The target is a GRAM domain-containing protein from Lachnospiraceae.

Target sequence: MVTGRKDNIILKSQGTIERRSAWQIGHLYLTGNNLYFMQMNKCLFEIGLDRIIKICIIKKTWLLGCKVKQLCIDYHSVKGEQQIYLALAEPEKWVSIIKKTMALKLIERRGYNGAKPESPNDS

Starting nanobody (VHH), numbered sequentially along the chain: EVQLVESGGGLVQPGGSLRLSCVGSGRTLGDYSTGWYRQAPGQEPEFLARIFIDGKAYYADSVKGRFTISRDLAKSTVYLQMDYLKPEDTAVYYCNAYDVLIDDSAWGQGTQVTVSS

All structures and binding effects here are computed predictions, which only experiments could confirm.

## Step 1: D31T+V100F

In the binder, Asp31 of CDR1 forms a salt bridge with target Arg110, while Val100 of CDR3 touches target Ile52, Ile53, Ile55 and Met102 and makes a backbone hydrogen bond to Lys99. What does D31T+V100F do?

Result: The pair is predicted to be beneficial, and this design becomes the template for further mutations. Thr31 has no stable contact, and Phe100 lies against target Ile52, Ile55, Lys99 and Met102. The ring may fill this mostly hydrophobic patch better, though this step cannot separate the two mutations.

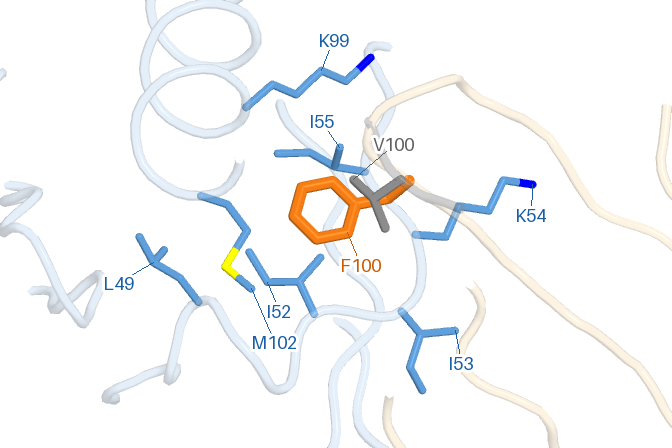
V100F beside target Ile52, Ile55, Lys99 and Met102, with the old side chain gray, the new one orange and target residues blue. The close-ups each come from a single predicted structure, whose polar contacts are dashed; the discussion ignores those that don't recur across predictions.

## Step 2: D103E

Asp103 in CDR3 forms a salt bridge with target Lys99. What happens when D103E lengthens the acid by one carbon?

Result: Binding is predicted to weaken greatly, so Asp103 stays. Glu103 keeps the bridge and also rests against Lys99, so the contacts do not explain the loss.

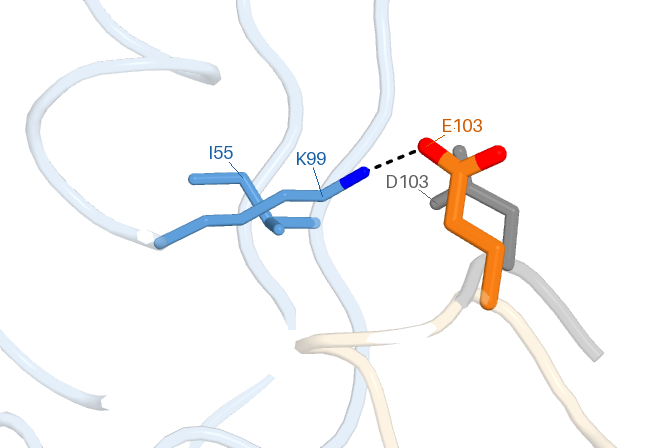
D103E near target Ile55 and Lys99.

## Step 3: F100L

Binder Phe100 contacts target Ile52, Ile55, Lys99 and Met102. How does F100L, with its smaller aliphatic side chain, compare?

Result: It is inferior by the score, and Phe100 is kept. Leucine reaches the same residues and adds a backbone hydrogen bond to Lys99, but probably fills the patch less fully.

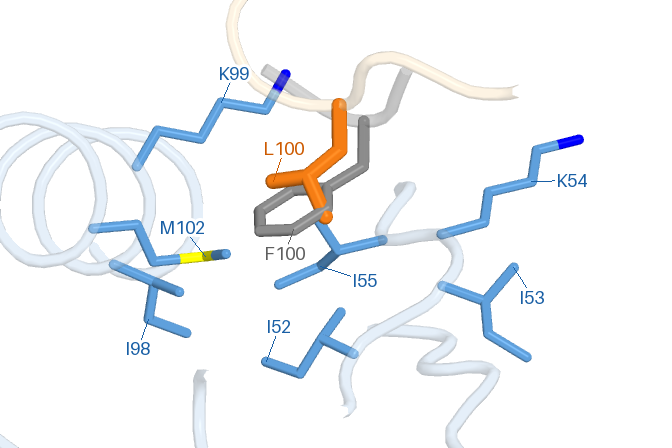
F100L among target Ile52, Ile55, Lys99 and Met102.

## Step 4: K56D

Lys56 in CDR2 lies against target Arg51. What follows when K56D reverses its charge?

Result: The mutation is predicted to be strongly deleterious and is dropped. Asp56 gains a salt bridge to Arg51, and new contacts appear elsewhere, but binder Arg50 and Phe47 lose their links to target Glu81, and binder Phe52 leaves target Ile53. Accommodating the short acid may disturb more than the new bridge repays.

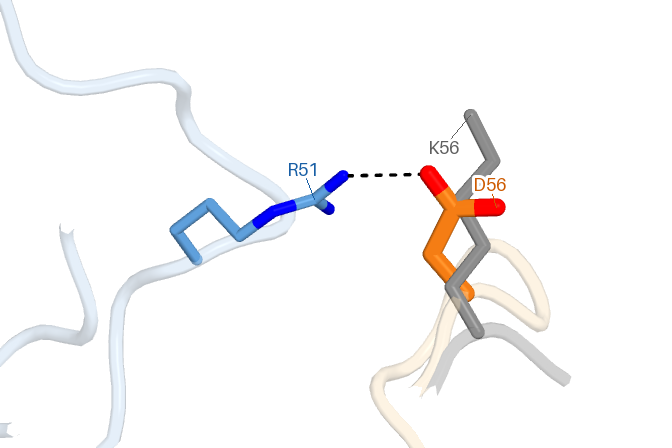
K56D beside target Arg51.

## Step 5: F100D

The binder's Phe100 ring sits among target Ile52, Ile55, Met102 and Lys99. What if F100D puts a carboxylate there?

Result: Predicted binding diminishes sharply, and the template stands. The variant cannot be placed reliably on the target. Burying a charge among nonpolar side chains is probably too costly, even with a lysine nearby.

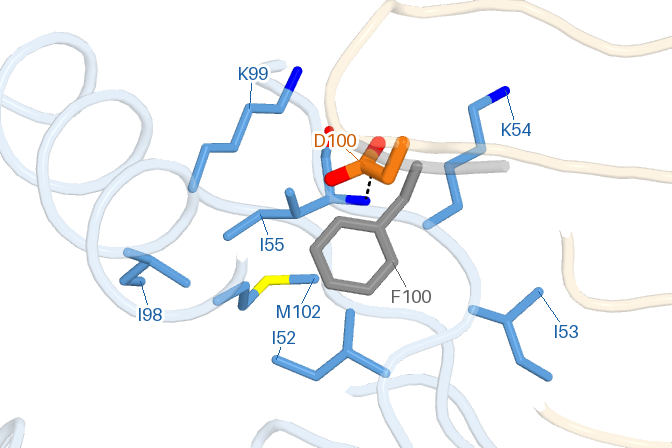
F100D with target Ile52, Ile55, Lys99 and Met102.

## Step 6: S33T

Ser33 in CDR1 only grazes target Ile53. What is the effect of the methyl group added by S33T?

Result: It is predicted to boost binding, and Thr33 enters the template. Threonine now sits against target Ile53, suggesting that the methyl closes a small hydrophobic gap.

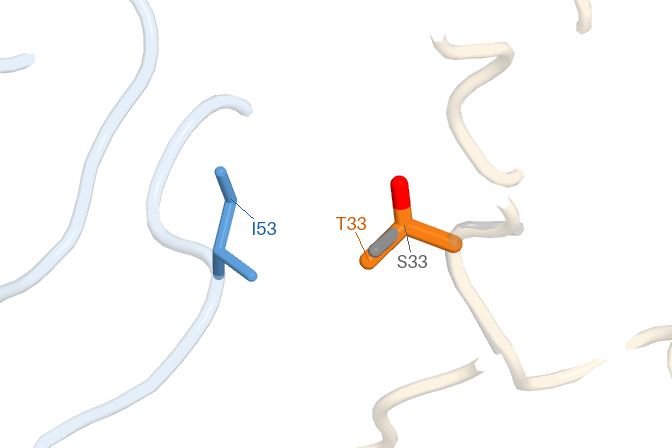
S33T next to target Ile53.

## Step 7: T31D

Binder Thr31 has no lasting contact with the target. Does it matter if T31D restores the original aspartate?

Result: The reversion is far inferior by the score, so Thr31 remains. The salt bridge to target Arg110 returns, but binder Thr33 loses target Ile53 and framework Tyr37 loses its hydrogen bond to target Glu81. That bridge may draw the binder away from more useful contacts.

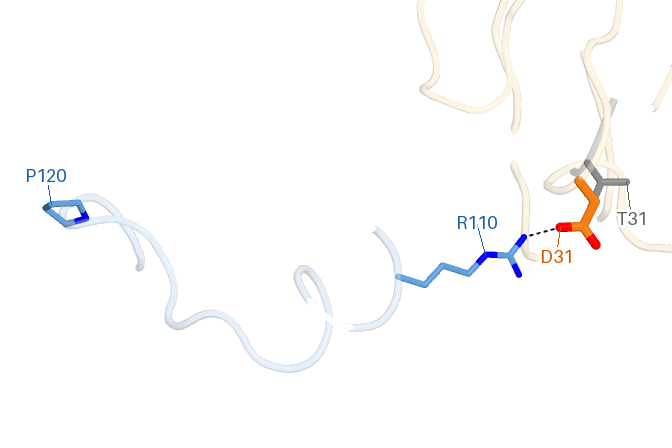
T31D near target Arg110 and Pro120.

## Step 8: D103E

Binder Asp103 still pairs with target Lys99. How does D103E fare now that the template carries Thr33?

Result: It is predicted to be deleterious and is not adopted. Glu103 again keeps the bridge while lying against Lys99. The contacts show no cause, though a more flexible side chain may cost more to hold in place.

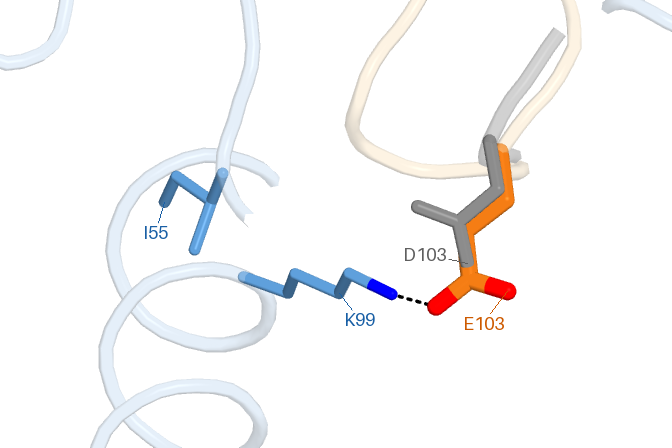
D103E alongside target Ile55 and Lys99.

## Step 9: D54G

Asp54 in CDR2 forms a salt bridge with target Arg51 but sits near the like charge of target Asp50. What comes of removing its side chain with D54G?

Result: A large loss of binding is predicted, and Asp54 is retained. The binder shifts, Gly54 merely brushes target Glu118, and binder Lys56 parts from Arg51. The bridge probably helps position the loop, outweighing any repulsion.

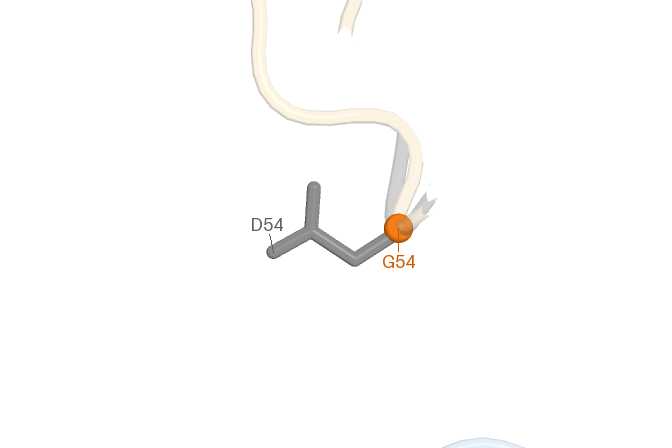
D54G, with the old binder overlaid on the new pose and no target residue close enough to draw.

## Step 10: I53T+D103E

The binder's own Ile53, in CDR2, touches Leu106 on a target helix, and its Asp103 pairs with target Lys99. How does I53T+D103E perform?

Result: The pair is predicted to weaken binding markedly, and neither mutation is kept. Thr53 has no steady partner, Glu103 keeps the bridge, and binder Leu101 loses target Ala103. Lost hydrophobic contact may contribute, but D103E is unfavorable alone, so the share of I53T is uncertain.

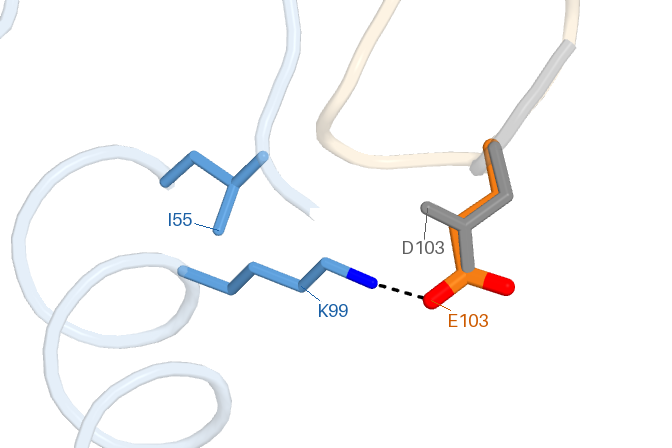
The D103E mutation of the pair, with target Ile55 and Lys99.

## Step 11: R50K

Arg50 in CDR2 rests on target Ile53 and forms a salt bridge with target Glu81. What does the charge-preserving R50K do?

Result: By the score it is far inferior, leaving Arg50 in place. Lys50 keeps the bridge, but neither it nor binder Thr33 packs against target Ile53, and framework Phe47 loses Glu81. Arginine's broad, flat end seems to supply shape as well as charge.

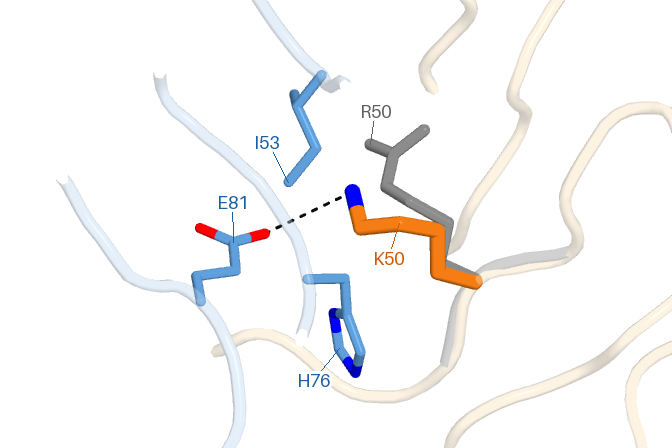
R50K with target Ile53, His76 and Glu81, the old binder overlaid on the new pose.

## Step 12: F52S

Phe52 in CDR2 contacts target Arg51, Ile53 and His76. How does the small, polar side chain of F52S behave there?

Result: F52S is predicted to be highly deleterious and is discarded. No dependable binding pose emerges, plausibly because serine leaves a gap where the ring spans these residues.

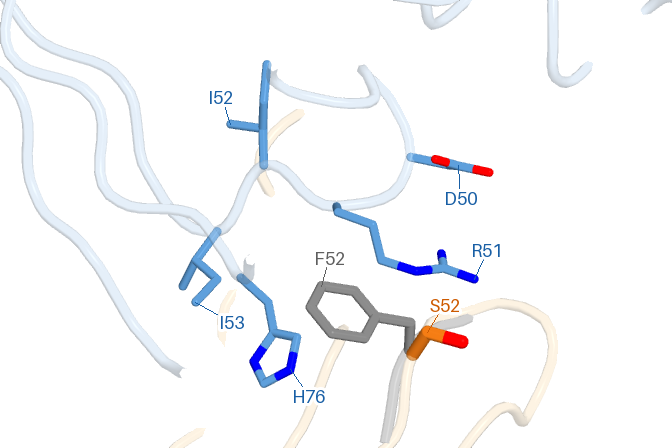
F52S overlaid on the earlier pose, near target Arg51, Ile53 and His76.

## Step 13: Y98N

Tyr98 in CDR3 lies on Ile53 and Lys54 of a target strand. What happens when Y98N trades the ring for a small amide?

Result: Binding is predicted to strengthen, and Asn98 joins the template. It keeps the contact with target Ile53, while binder Phe100 now reaches Lys54. The smaller residue may give Phe100 room to settle.

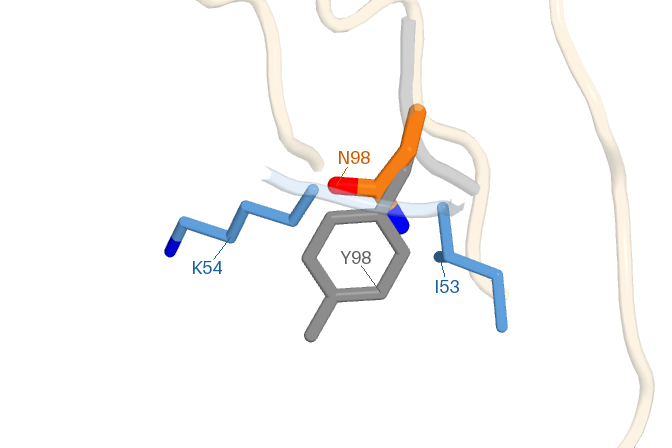
Y98N beside target Ile53 and Lys54.

## Step 14: D54N+G55T

Binder Asp54, still near target Asp50, now bridges to target Arg51 and Arg109, while binder Gly55 has no stable contact. What is the effect of D54N+G55T?

Result: Together they are predicted to diminish binding greatly, so the template is unchanged. Asn54 hydrogen-bonds to Asp50 but loses both salt bridges, Thr55 finds no partner, and the pose shifts. As with D54G, the missing charge is a likely cause, although replacing glycine could also strain the loop.

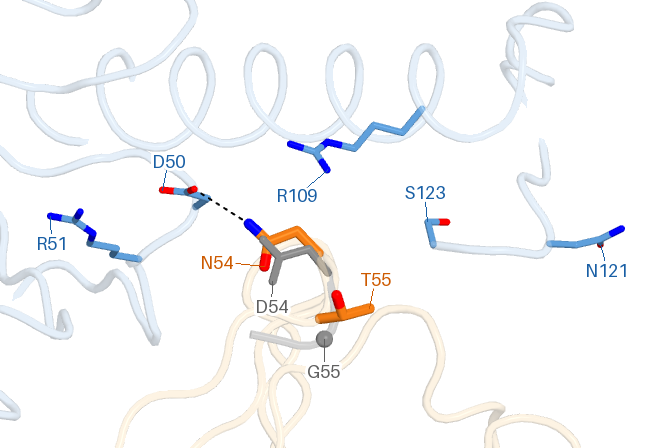
D54N+G55T near target Asp50, Arg51 and Arg109.

## Step 15: F52I

Binder Phe52 spans target Arg51, Ile53 and His76. What if F52I substitutes a branched hydrophobic side chain?

Result: The variant is far inferior by the score, and Phe52 stays. Its placement on the target is uncertain. Taken with F52S, this suggests that the site needs the ring's size or flatness, beyond simple hydrophobicity.

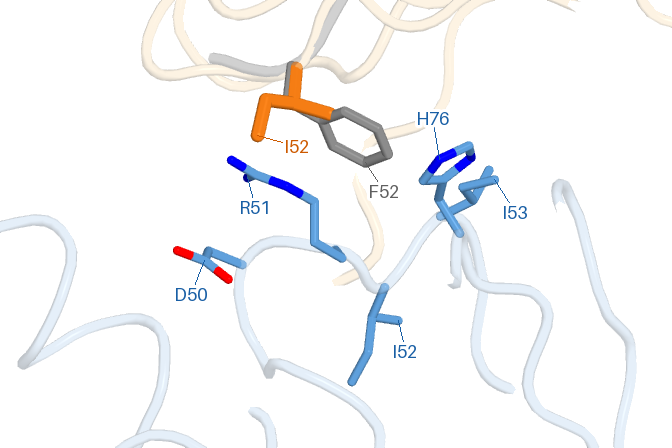
F52I overlaid on the earlier pose, near target Arg51, Ile53 and His76.

## Step 16: G55N+L101Q

Binder Gly55 makes no steady contact, whereas Leu101 in CDR3 touches Lys99, Met102 and Ala103 on a target helix. How does G55N+L101Q fare?

Result: The pair is predicted to weaken binding and is left out. Asn55 gains no partner, while Gln101 keeps leucine's contacts and hydrogen-bonds to the Lys99 backbone. Partly burying an amide or losing glycine's flexibility could each be responsible.

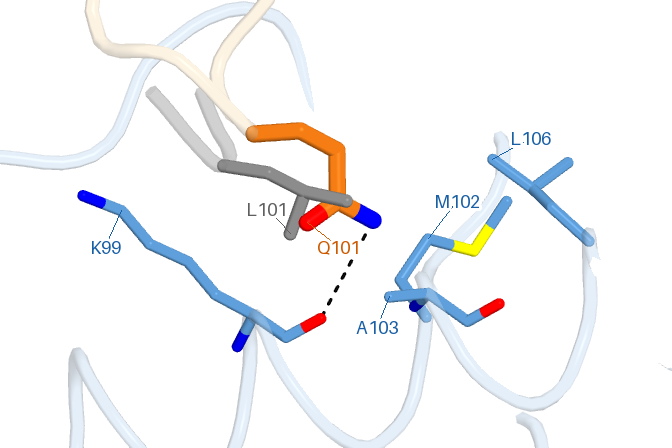
L101Q against target Lys99, Met102, Ala103 and Leu106.

## Step 17: K56E

Binder Lys56 rests against target Arg51. What does K56E do, introducing a longer acid than aspartate?

Result: It is predicted to be neutral, and the template keeps Lys56. Glu56 lies against Arg51 without forming a salt bridge. Set beside K56D, this suggests that length matters more than charge here.

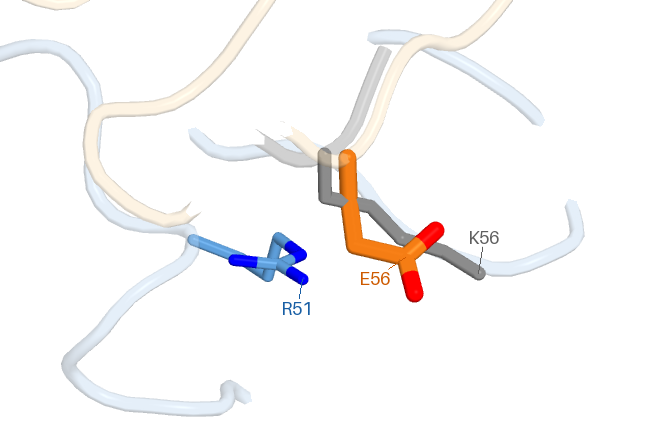
K56E beside target Arg51.

## Which design is best overall?

The design from step 13, carrying D31T+S33T+Y98N+V100F, is far superior to the start by the score, and its interface is predicted with confidence.

Final sequence: EVQLVESGGGLVQPGGSLRLSCVGSGRTLGTYTTGWYRQAPGQEPEFLARIFIDGKAYYADSVKGRFTISRDLAKSTVYLQMDYLKPEDTAVYYCNANDFLIDDSAWGQGTQVTVSS

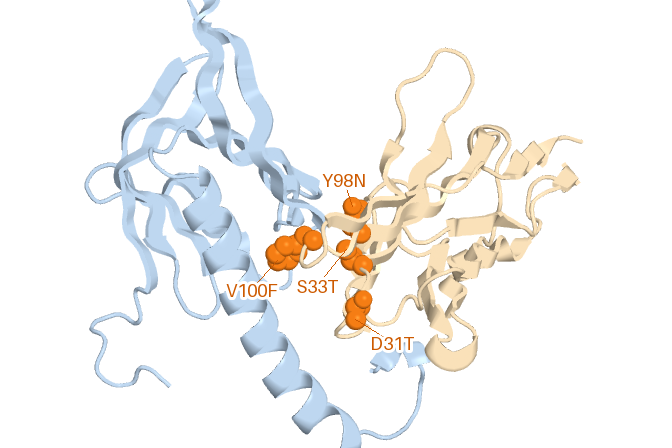
The final complex, with the target pale blue, the binder pale orange and side chains that differ from the start as orange spheres.

## What does this target want from a binder?

The predictions favor aromatic rings at two binder positions: Phe52 against target Arg51, Ile53 and His76, and Phe100 in the patch around target Ile52, Ile55 and Met102. They also favor specific charged partners, with binder Arg50 for target Glu81, binder Asp54 for target Arg51 and Arg109, and binder Asp103 for target Lys99.

Around these, the modelled binder does best with compact Thr33 and Asn98 on target Ile53, threonine over aspartate at 31, and a long side chain at 56. Binder Ile53 and Leu101 offer hydrophobic contact with the helical surface, though neither is tested alone.

The predictions argue against replacing either ring, removing the charge at 54, or assuming that R50K and D103E are harmless because they conserve charge. They also disfavor new salt bridges that come at the expense of contacts with target Ile53 and Glu81.